Fitting a minibinder to an ESAT-6-like protein

A lone tryptophan sits among the methionines, leucines and isoleucines of a long, mostly helical site on an ESAT-6-like protein from Dactylosporangium. Our binder is a 75-residue, three-helix miniprotein laid along this site. All structures and binding outcomes here are predictions, with no affinity measurements behind them.

Target sequence: MGYPLSAPSEAMRSSAALMVETKSDITTIIARVMSEVDQMQFMAGSSTTFKNSMESWRQKAQTIVNDLDSMAERLNTSAQQVAQTEDTNVSEAGSIPV

Starting binder: LEELRRRLREPVAAVERGDPRAGFRAFLRQFKREILESAEEPVRRLLREAEREGEDGADDAEQFRALLRRLEASR

Computed backbone of the complex, before any changes:
């Protein structure tokens, strides 16, 4: 059963904003890690293996960033739908039905 | 990292149901920390390998230790 009460859409939007902020923070973390990886020059024998391992990590972490972005977008869309229901309910409550 | 992807599912679903969890901000903060920690594992593995190489790996081991200190300080 849906819960089209006046508070939920704001909570959903606030949570989506936190997810976008988190996605941006993780993107910064990835860039910082990979910058430090790029600055590490040059180890006997291990350089290719290390860089391949860190590139694998970067790709997996980027997948999570993309997930957060998609989830935040869906949450905002859901919040908009809830807000439209909230507006309809308020309009009906303030109007005399025909 | 696959486990982390799964762990996003329930807190977001609770928010979508209109049941905002008091700990959602704290969950996301911990989630960021765990992603950074996941970068440390390949570095620790390669540090152990460099340490096994003795003098041949000593320069690499020092660089991996320095990287770990920077990553840990970023948490």
């Amino acid at each position: 059963m849906g819960y089209p009460l006046s508070a939920p859409s704001e909570a959903m939007r606030s949570s989506a904003a936190l997810m976008v902020e988190t996605k941006s923070d993780i993107t910064t973390i990835i860039a910082r890690v990979m910058s430090e990886v790029d600055q590490m020059q040059f180890m006997a024998g291990s350089s290719t293996t290390f860089k391949n391992s860190m590139e694998s990590w970067r790709q997996k972490a980027q997948t999570i960033v993309n997930d957060l972005d998609s989830m935040a977008e869906r949450l905002n869309t859901s919040a908009q739908q809830v807000a439209q229901t909230e507006d309809t309910n308020v309009s009906e409550a303030g109007s005399i039905p025909v | 990292l696959e486990e982390l992807r799964r762990r996003l599912r329930e807190p977001v679903a609770a928010v979508e149901r209109g049941d905002p969890r008091a700990g959602f901000r704290a969950f996301l903060r911990q989630f960021k920390r765990e992603i950074l920690e996941s970068a440390e594992e390949p570095v620790r593995r390669l540090l152990r390998e460099a340490e096994r190489e003795g003098e041949d790996g000593a320069d690499d081991a020092e660089q991996f230790r320095a990287l770990l200190r920077r990553l840990e300080a970023s948490r």

Every replacement is made in the binder. Each mutant is built from the running best, initially the starting binder, and compared with it.

Problem: What happens when Phe31, in the second helix, changes to His?

Solution: The mutant is less likely to bind, by the model. Phe31 rests against the target's Ile26 and Ile64, whereas histidine only grazes Ile64. A smaller, more polar ring probably covers these hydrocarbon side chains poorly. Phe31 stays.

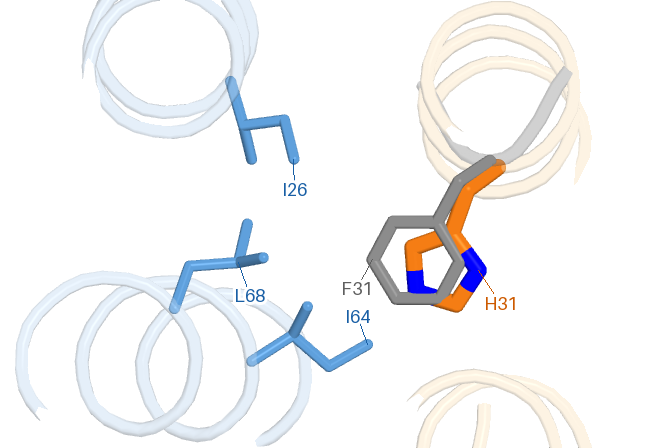
Phe31 to His beside target Ile26, Ile64 and Leu68, with the old side chain gray, the new one orange and target residues blue. In every panel, a dashed line is a polar contact in that particular model; the text follows the consensus of the predictions, so the two can differ.

Problem: How does Arg5 to Lys, in the first helix, fare?

Solution: The predicted chance of binding is about the same. Lysine loses contact with the target's Thr63 but keeps Ile64 and the salt bridge to Asp67, so either long, positive side chain seems to serve. The running best keeps Arg5.

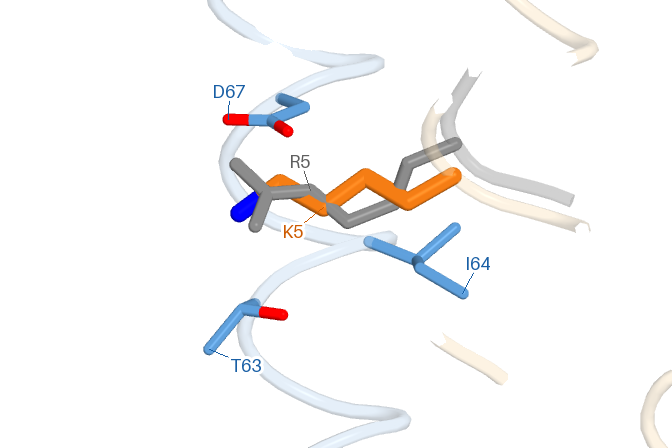
Arg5 to Lys, with target Thr63, Ile64 and Asp67.

Problem: What follows from Pro11 to Ala, also in the first helix?

Solution: By the model, this mutant is more likely to bind, and it becomes the running best. Neither residue touches the target consistently, so contacts do not explain the gain. Proline lacks the backbone NH that helices use for hydrogen bonding, and alanine may steady the helix.

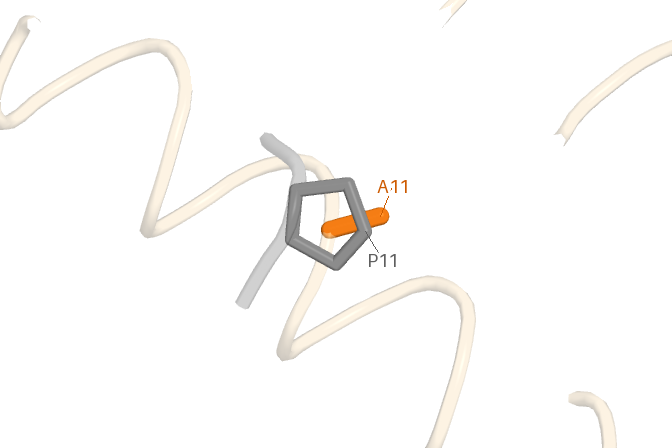
Pro11 to Ala, with no target residue near enough to draw.

Problem: Suppose the first helix takes both Leu8 to Arg and Val15 to Glu?

Solution: The model finds binding far less likely, and both are discarded. Leu8 nestles against the target's Leu68 and Met71, while arginine merely brushes Met71. Glu15 hydrogen-bonds to the target's Ser15 but loses valine's contact with Leu75. Charges probably suit this oily stretch badly, though we cannot divide the blame between them.

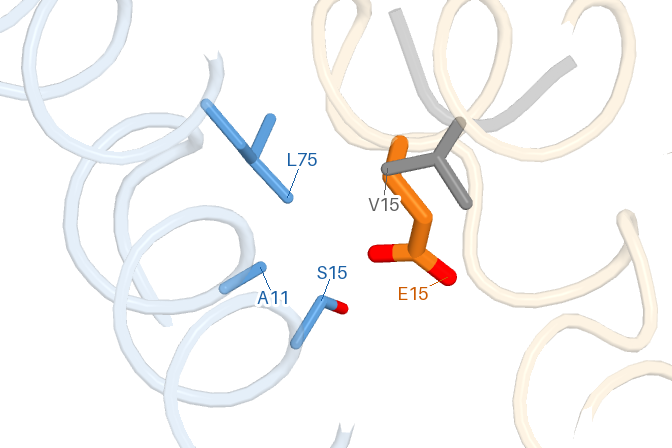
Val15 to Glu, with target Ala11, Ser15 and Leu75.

Problem: What about Phe24 to His in the second helix, with Phe64 to Leu in the third?

Solution: This pair is less likely to bind, by the model. His24 hydrogen-bonds to the target's Ser15 but gives up Met19. Leu64 keeps the target's Phe50 and reaches Phe42, while losing Met40 and Met43. Both positions thus leave methionines, whose flexible side chains fit well against aromatic rings, and either loss could matter. Both phenylalanines stay.

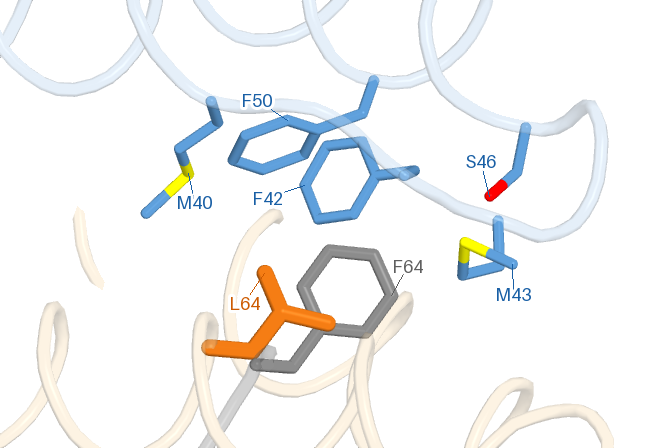
Phe64 to Leu, with target Met40, Phe42, Met43, Ser46 and Phe50.

Problem: How do Leu8 to Gln and, in the second helix, Leu28 to Ser work out?

Solution: Binding becomes less likely in the model, so the leucines remain. Gln8 holds the target's Met71 but not Leu68. Ser28 trades contact with the target's Leu18 and Met19 for a hydrogen bond to Thr22. That bond apparently cannot repay the combined loss of nonpolar contact.

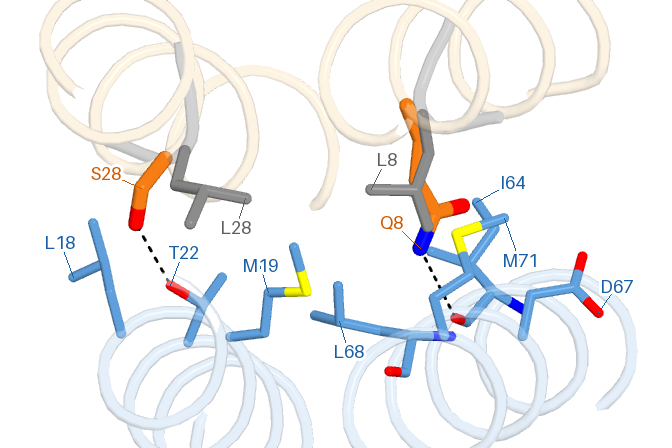
Leu8 to Gln and Leu28 to Ser, with target Leu18, Met19, Thr22, Ile64, Asp67, Leu68 and Met71.

Problem: What comes of Leu4 to Val, in the first helix, plus Phe24 to Pro?

Solution: The model rates the mutant less likely to bind, and it is set aside. Position 4 loses only a glancing touch with the target's Ile64. Pro24 retains the target's Ser15 but, like histidine, misses Met19, and it may also disturb its helix. Position 24 is the likelier cause, although neither replacement is tested alone.

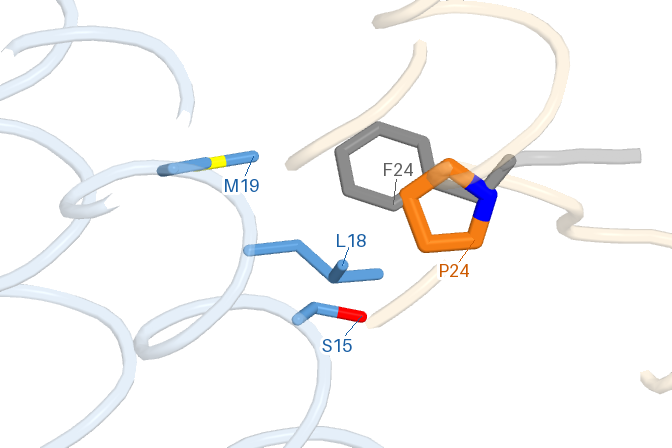
Phe24 to Pro, with target Ser15, Leu18 and Met19.

Problem: What if Phe31 to Ile accompanies Leu71 to Glu, in the third helix?

Solution: Together they make binding less likely, by the model, and neither is kept. Ile31 only skims the target's Ile26 and Ile64, suggesting that this position needs reach as well as oiliness. Glu71 leaves the target's Val33 for a salt bridge with Arg32. The binder also shifts, and its Leu67 loses the target's Met40 and Phe50, so the cost may be spread widely.

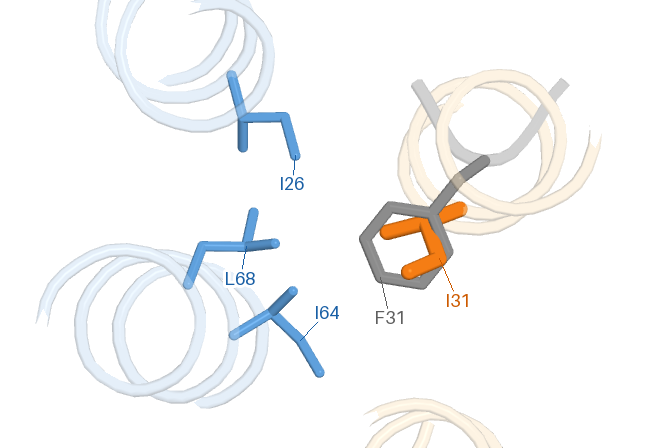
Phe31 to Ile, with target Ile26, Ile64 and Leu68.

Problem: What does Leu8 to His do on its own?

Solution: The mutant is far less likely to bind, by the model. Histidine keeps the target's Leu68 and Met71 and even adds Met19, so the contacts alone do not explain the drop. Burying polar ring nitrogens among nonpolar neighbours may be costly, which fits the setbacks involving arginine and glutamine here. Leu8 stays.

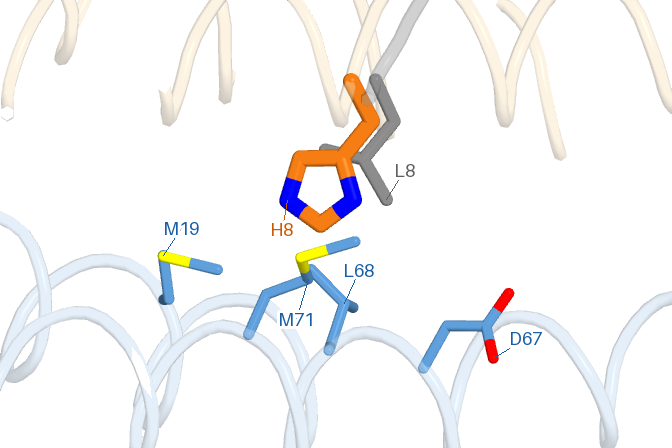
Leu8 to His, with target Met19, Asp67, Leu68 and Met71.

Problem: How does the binder respond to Val15 to Phe with Ala39 to Ile, in the second helix?

Solution: In the model it is much less likely to bind, and both are dropped. Phe15 meets the same target residues as valine, Ser15 and Leu75. Ile39 stays on the target's Trp57 but exchanges Val33 for Met54. Both side chains grow, so crowding at one or both positions is plausible, though the contacts do not establish it.

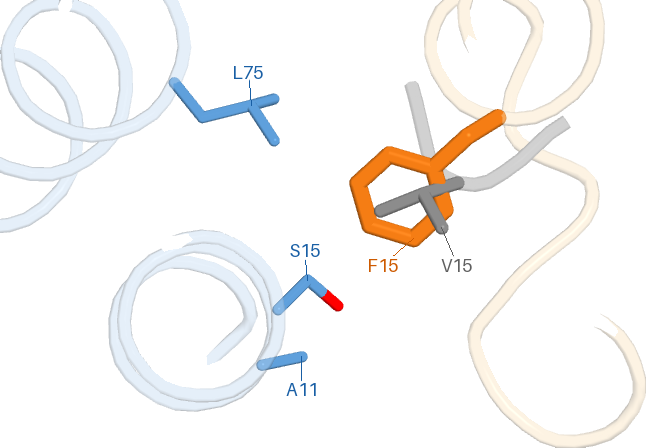
Val15 to Phe, with target Ala11, Ser15 and Leu75.

Problem: Where do Glu16 to Gln, in the first helix, and Lys32 to Tyr, in the second, lead?

Solution: They lead to a mutant the model judges less likely to bind. Gln16 keeps the target's Leu75 and adds a hydrogen bond to Ser78. Tyr32 still lies against the target's Asp25 and Ile26 and gains Ile29, but loses Thr22 and the salt bridge to Asp25. The missing charge pair is a reasonable suspect. The running best is unchanged.

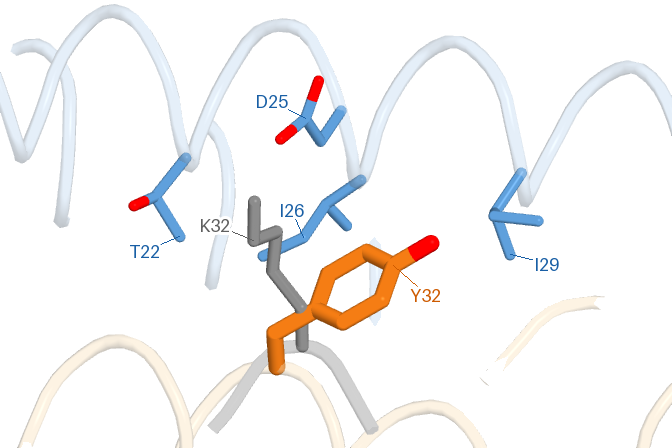
Lys32 to Tyr, with target Thr22, Asp25, Ile26 and Ile29.

Problem: What is the effect of Glu16 to Leu with Ile35 to Glu, in the second helix?

Solution: Binding is far less likely, by the model, and neither replacement survives. Position 16 loses the target's Leu75. Ile35 sits against the target's Ile26 and Ile64, whereas Glu35 abandons both and has a backbone hydrogen bond to Trp57. The binder shifts, loosening its first helix, perhaps because a charge is unwelcome beside those isoleucines.

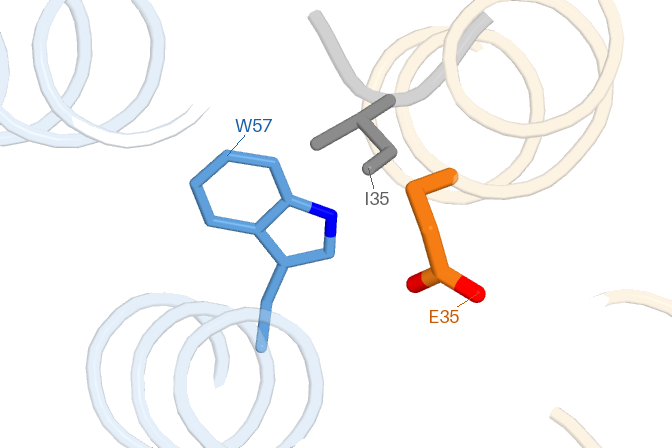
Ile35 to Glu near target Trp57, with the old binder laid onto the new pose.

Problem: What does Glu49 to Ala, in the second helix, bring?

Solution: The mutant is about as likely to bind as before, by the model. Neither side chain has a lasting contact with the target, so this charge appears dispensable. Glu49 is retained.

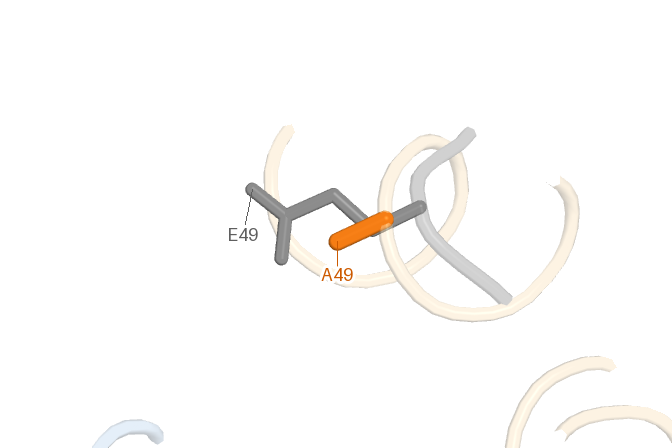
Glu49 to Ala, with no target residue within drawing range.

Problem: And Leu36 to Phe in the second helix, with Leu67 to Ile in the third?

Solution: The modelled likelihood of binding is essentially unchanged. Phe36 meets the target's Ile29, just as leucine does. Ile67 loses the target's Glu36 but preserves Met40 and Phe50. Both positions seem to allow some variety in nonpolar shape, and the running best keeps its leucines.

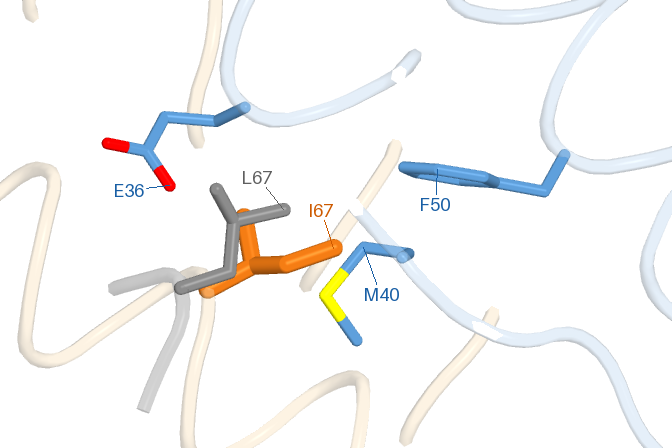
Leu67 to Ile, with target Glu36, Met40 and Phe50.

Problem: How do Arg21 to Met, in the second helix, and Arg70 to Glu, in the third, turn out?

Solution: The model makes this mutant less likely to bind, so both arginines stay. Position 21 has no regular target contact either way. Arg70 forms a salt bridge with the target's Glu36, and Glu70 puts a negative charge beside that same acid. Repulsion replacing attraction is the probable explanation.

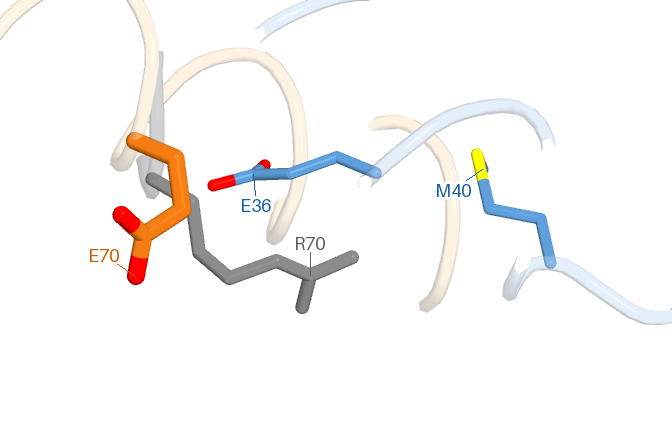
Arg70 to Glu, with target Glu36 and Met40.

Problem: What results from Arg21 to Val together with Phe64 to Tyr?

Solution: The pair is more likely to bind, by the model, and both enter the running best. Val21 reaches the target's Ala11 and Ser14, small residues that neither arginine nor methionine engages. Tyr64 loses the target's Met43 but, unlike leucine, keeps Met40 along with Phe50. The new valine contacts may help, but the credit cannot be separated.

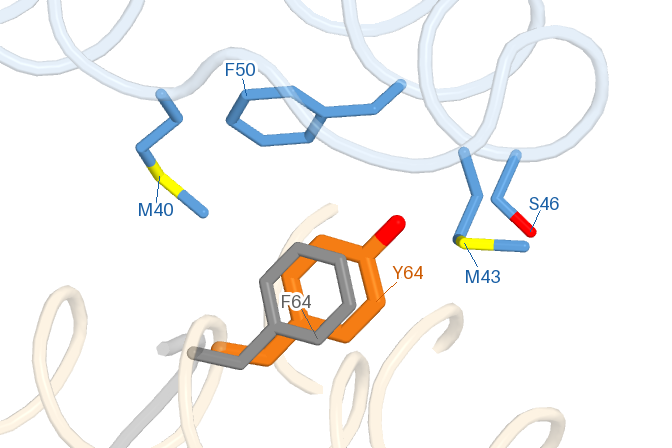
Phe64 to Tyr, with target Met40, Met43, Ser46 and Phe50.

Problem: What happens with Ile35 to Glu and Val43 to Leu, both in the second helix?

Solution: Predicted binding is far less likely, and both are rejected. Beforehand, Ile35 touches the target's Ile26 and Ile64, and Val43 its Met54. The mutant cannot be placed reliably, so its contacts are unknown. Glu35 now appears in two steep declines, which points toward it without clearing Leu43.

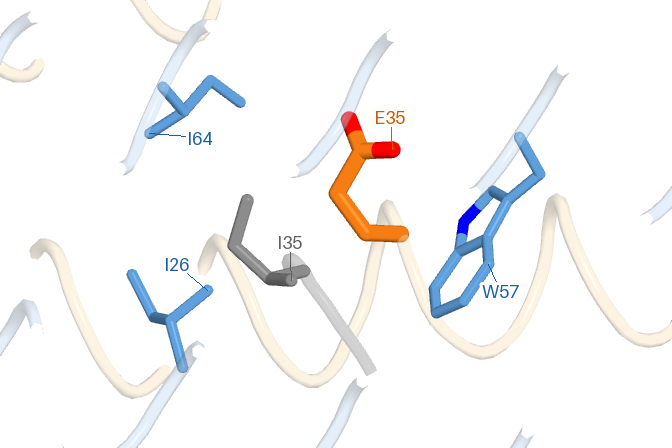
Ile35 to Glu in an uncertain placement, with target Ile26, Trp57 and Ile64.

Problem: How about Pro42 to Glu in the second helix, with Glu62 to Arg in the third?

Solution: By the model, binding is more likely, and this mutant becomes the running best. Glu42 keeps proline's contact with the target's Met54 and adds Ser53, which the binder's Leu46 now touches too. Position 62 stays clear of the target. Removing a helical proline may help again, although Arg62 could contribute indirectly.

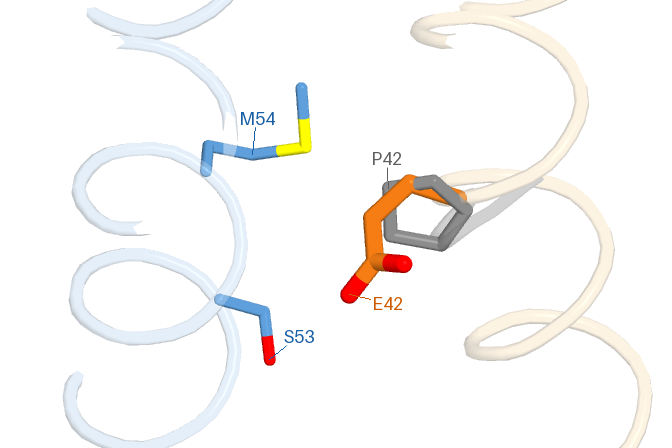
Pro42 to Glu, with target Ser53 and Met54.

Problem: What do Glu42 to Thr and Leu67 to Arg do?

Solution: They leave the binder less likely to bind, by the model, and are not adopted. Thr42 keeps the target's Ser53 and Met54. Arg67 gains a salt bridge to the target's Glu36 and a hydrogen bond to Gln39, but loses Phe50, which both leucine and isoleucine reach. That loss may outweigh the polar gains, though the binder's Val43 and Leu46 also lose contacts, and threonine could share responsibility.

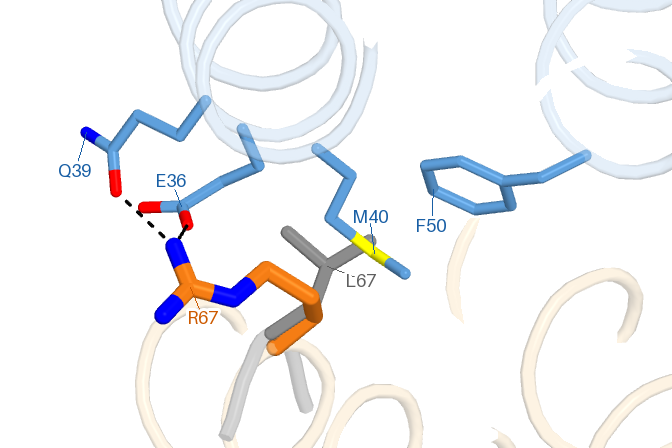
Leu67 to Arg, with target Glu36, Gln39, Met40 and Phe50.

The overall best carries Pro11 to Ala, Arg21 to Val, Pro42 to Glu, Glu62 to Arg and Phe64 to Tyr. By the model, it is far more likely to bind than the starting design, and its interface is predicted with confidence.

Final binder: LEELRRRLREAVAAVERGDPVAGFRAFLRQFKREILESAEEEVRRLLREAEREGEDGADDARQYRALLRRLEASR

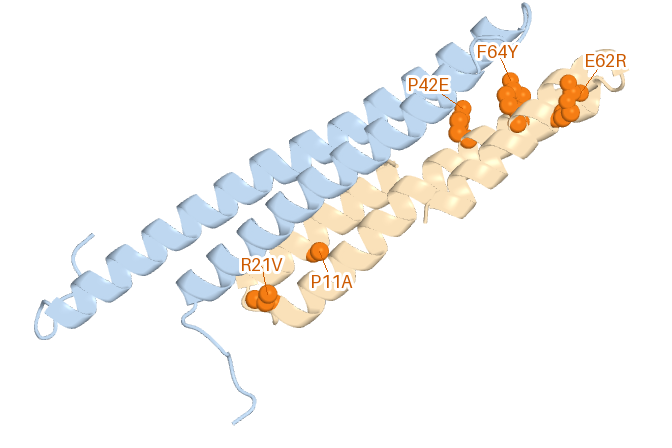
The final complex, with the target pale blue, the binder pale orange and side chains that differ from the start as orange spheres.

What does this target want? Above all, the predictions favor well-fitted nonpolar side chains along its hydrophobic stripe. Binder Leu8 covers the target's Leu68 and Met71, and binder Phe31 and Ile35 cover its Ile26 and Ile64. Binder Phe24 and Leu28 meet the target's Met19, while an aromatic ring at 64 and leucine or isoleucine at 67 meet its Met40 and Phe50. Small residues appear to suit position 15, beside the target's Leu75, and position 39, beside its Trp57. The evidence is most direct for positions 8 and 31, each changed alone.

Around that stripe, the predictions favor positive charges at binder positions 5, 32 and 70, facing the target's Asp67, Asp25 and Glu36. They also favor replacing the helical prolines at 11 and probably 42. They count against polar or charged groups in the stripe, even ones that gain a hydrogen bond, against enlarging positions 15 and 39 together, and against an acid facing the target's Glu36.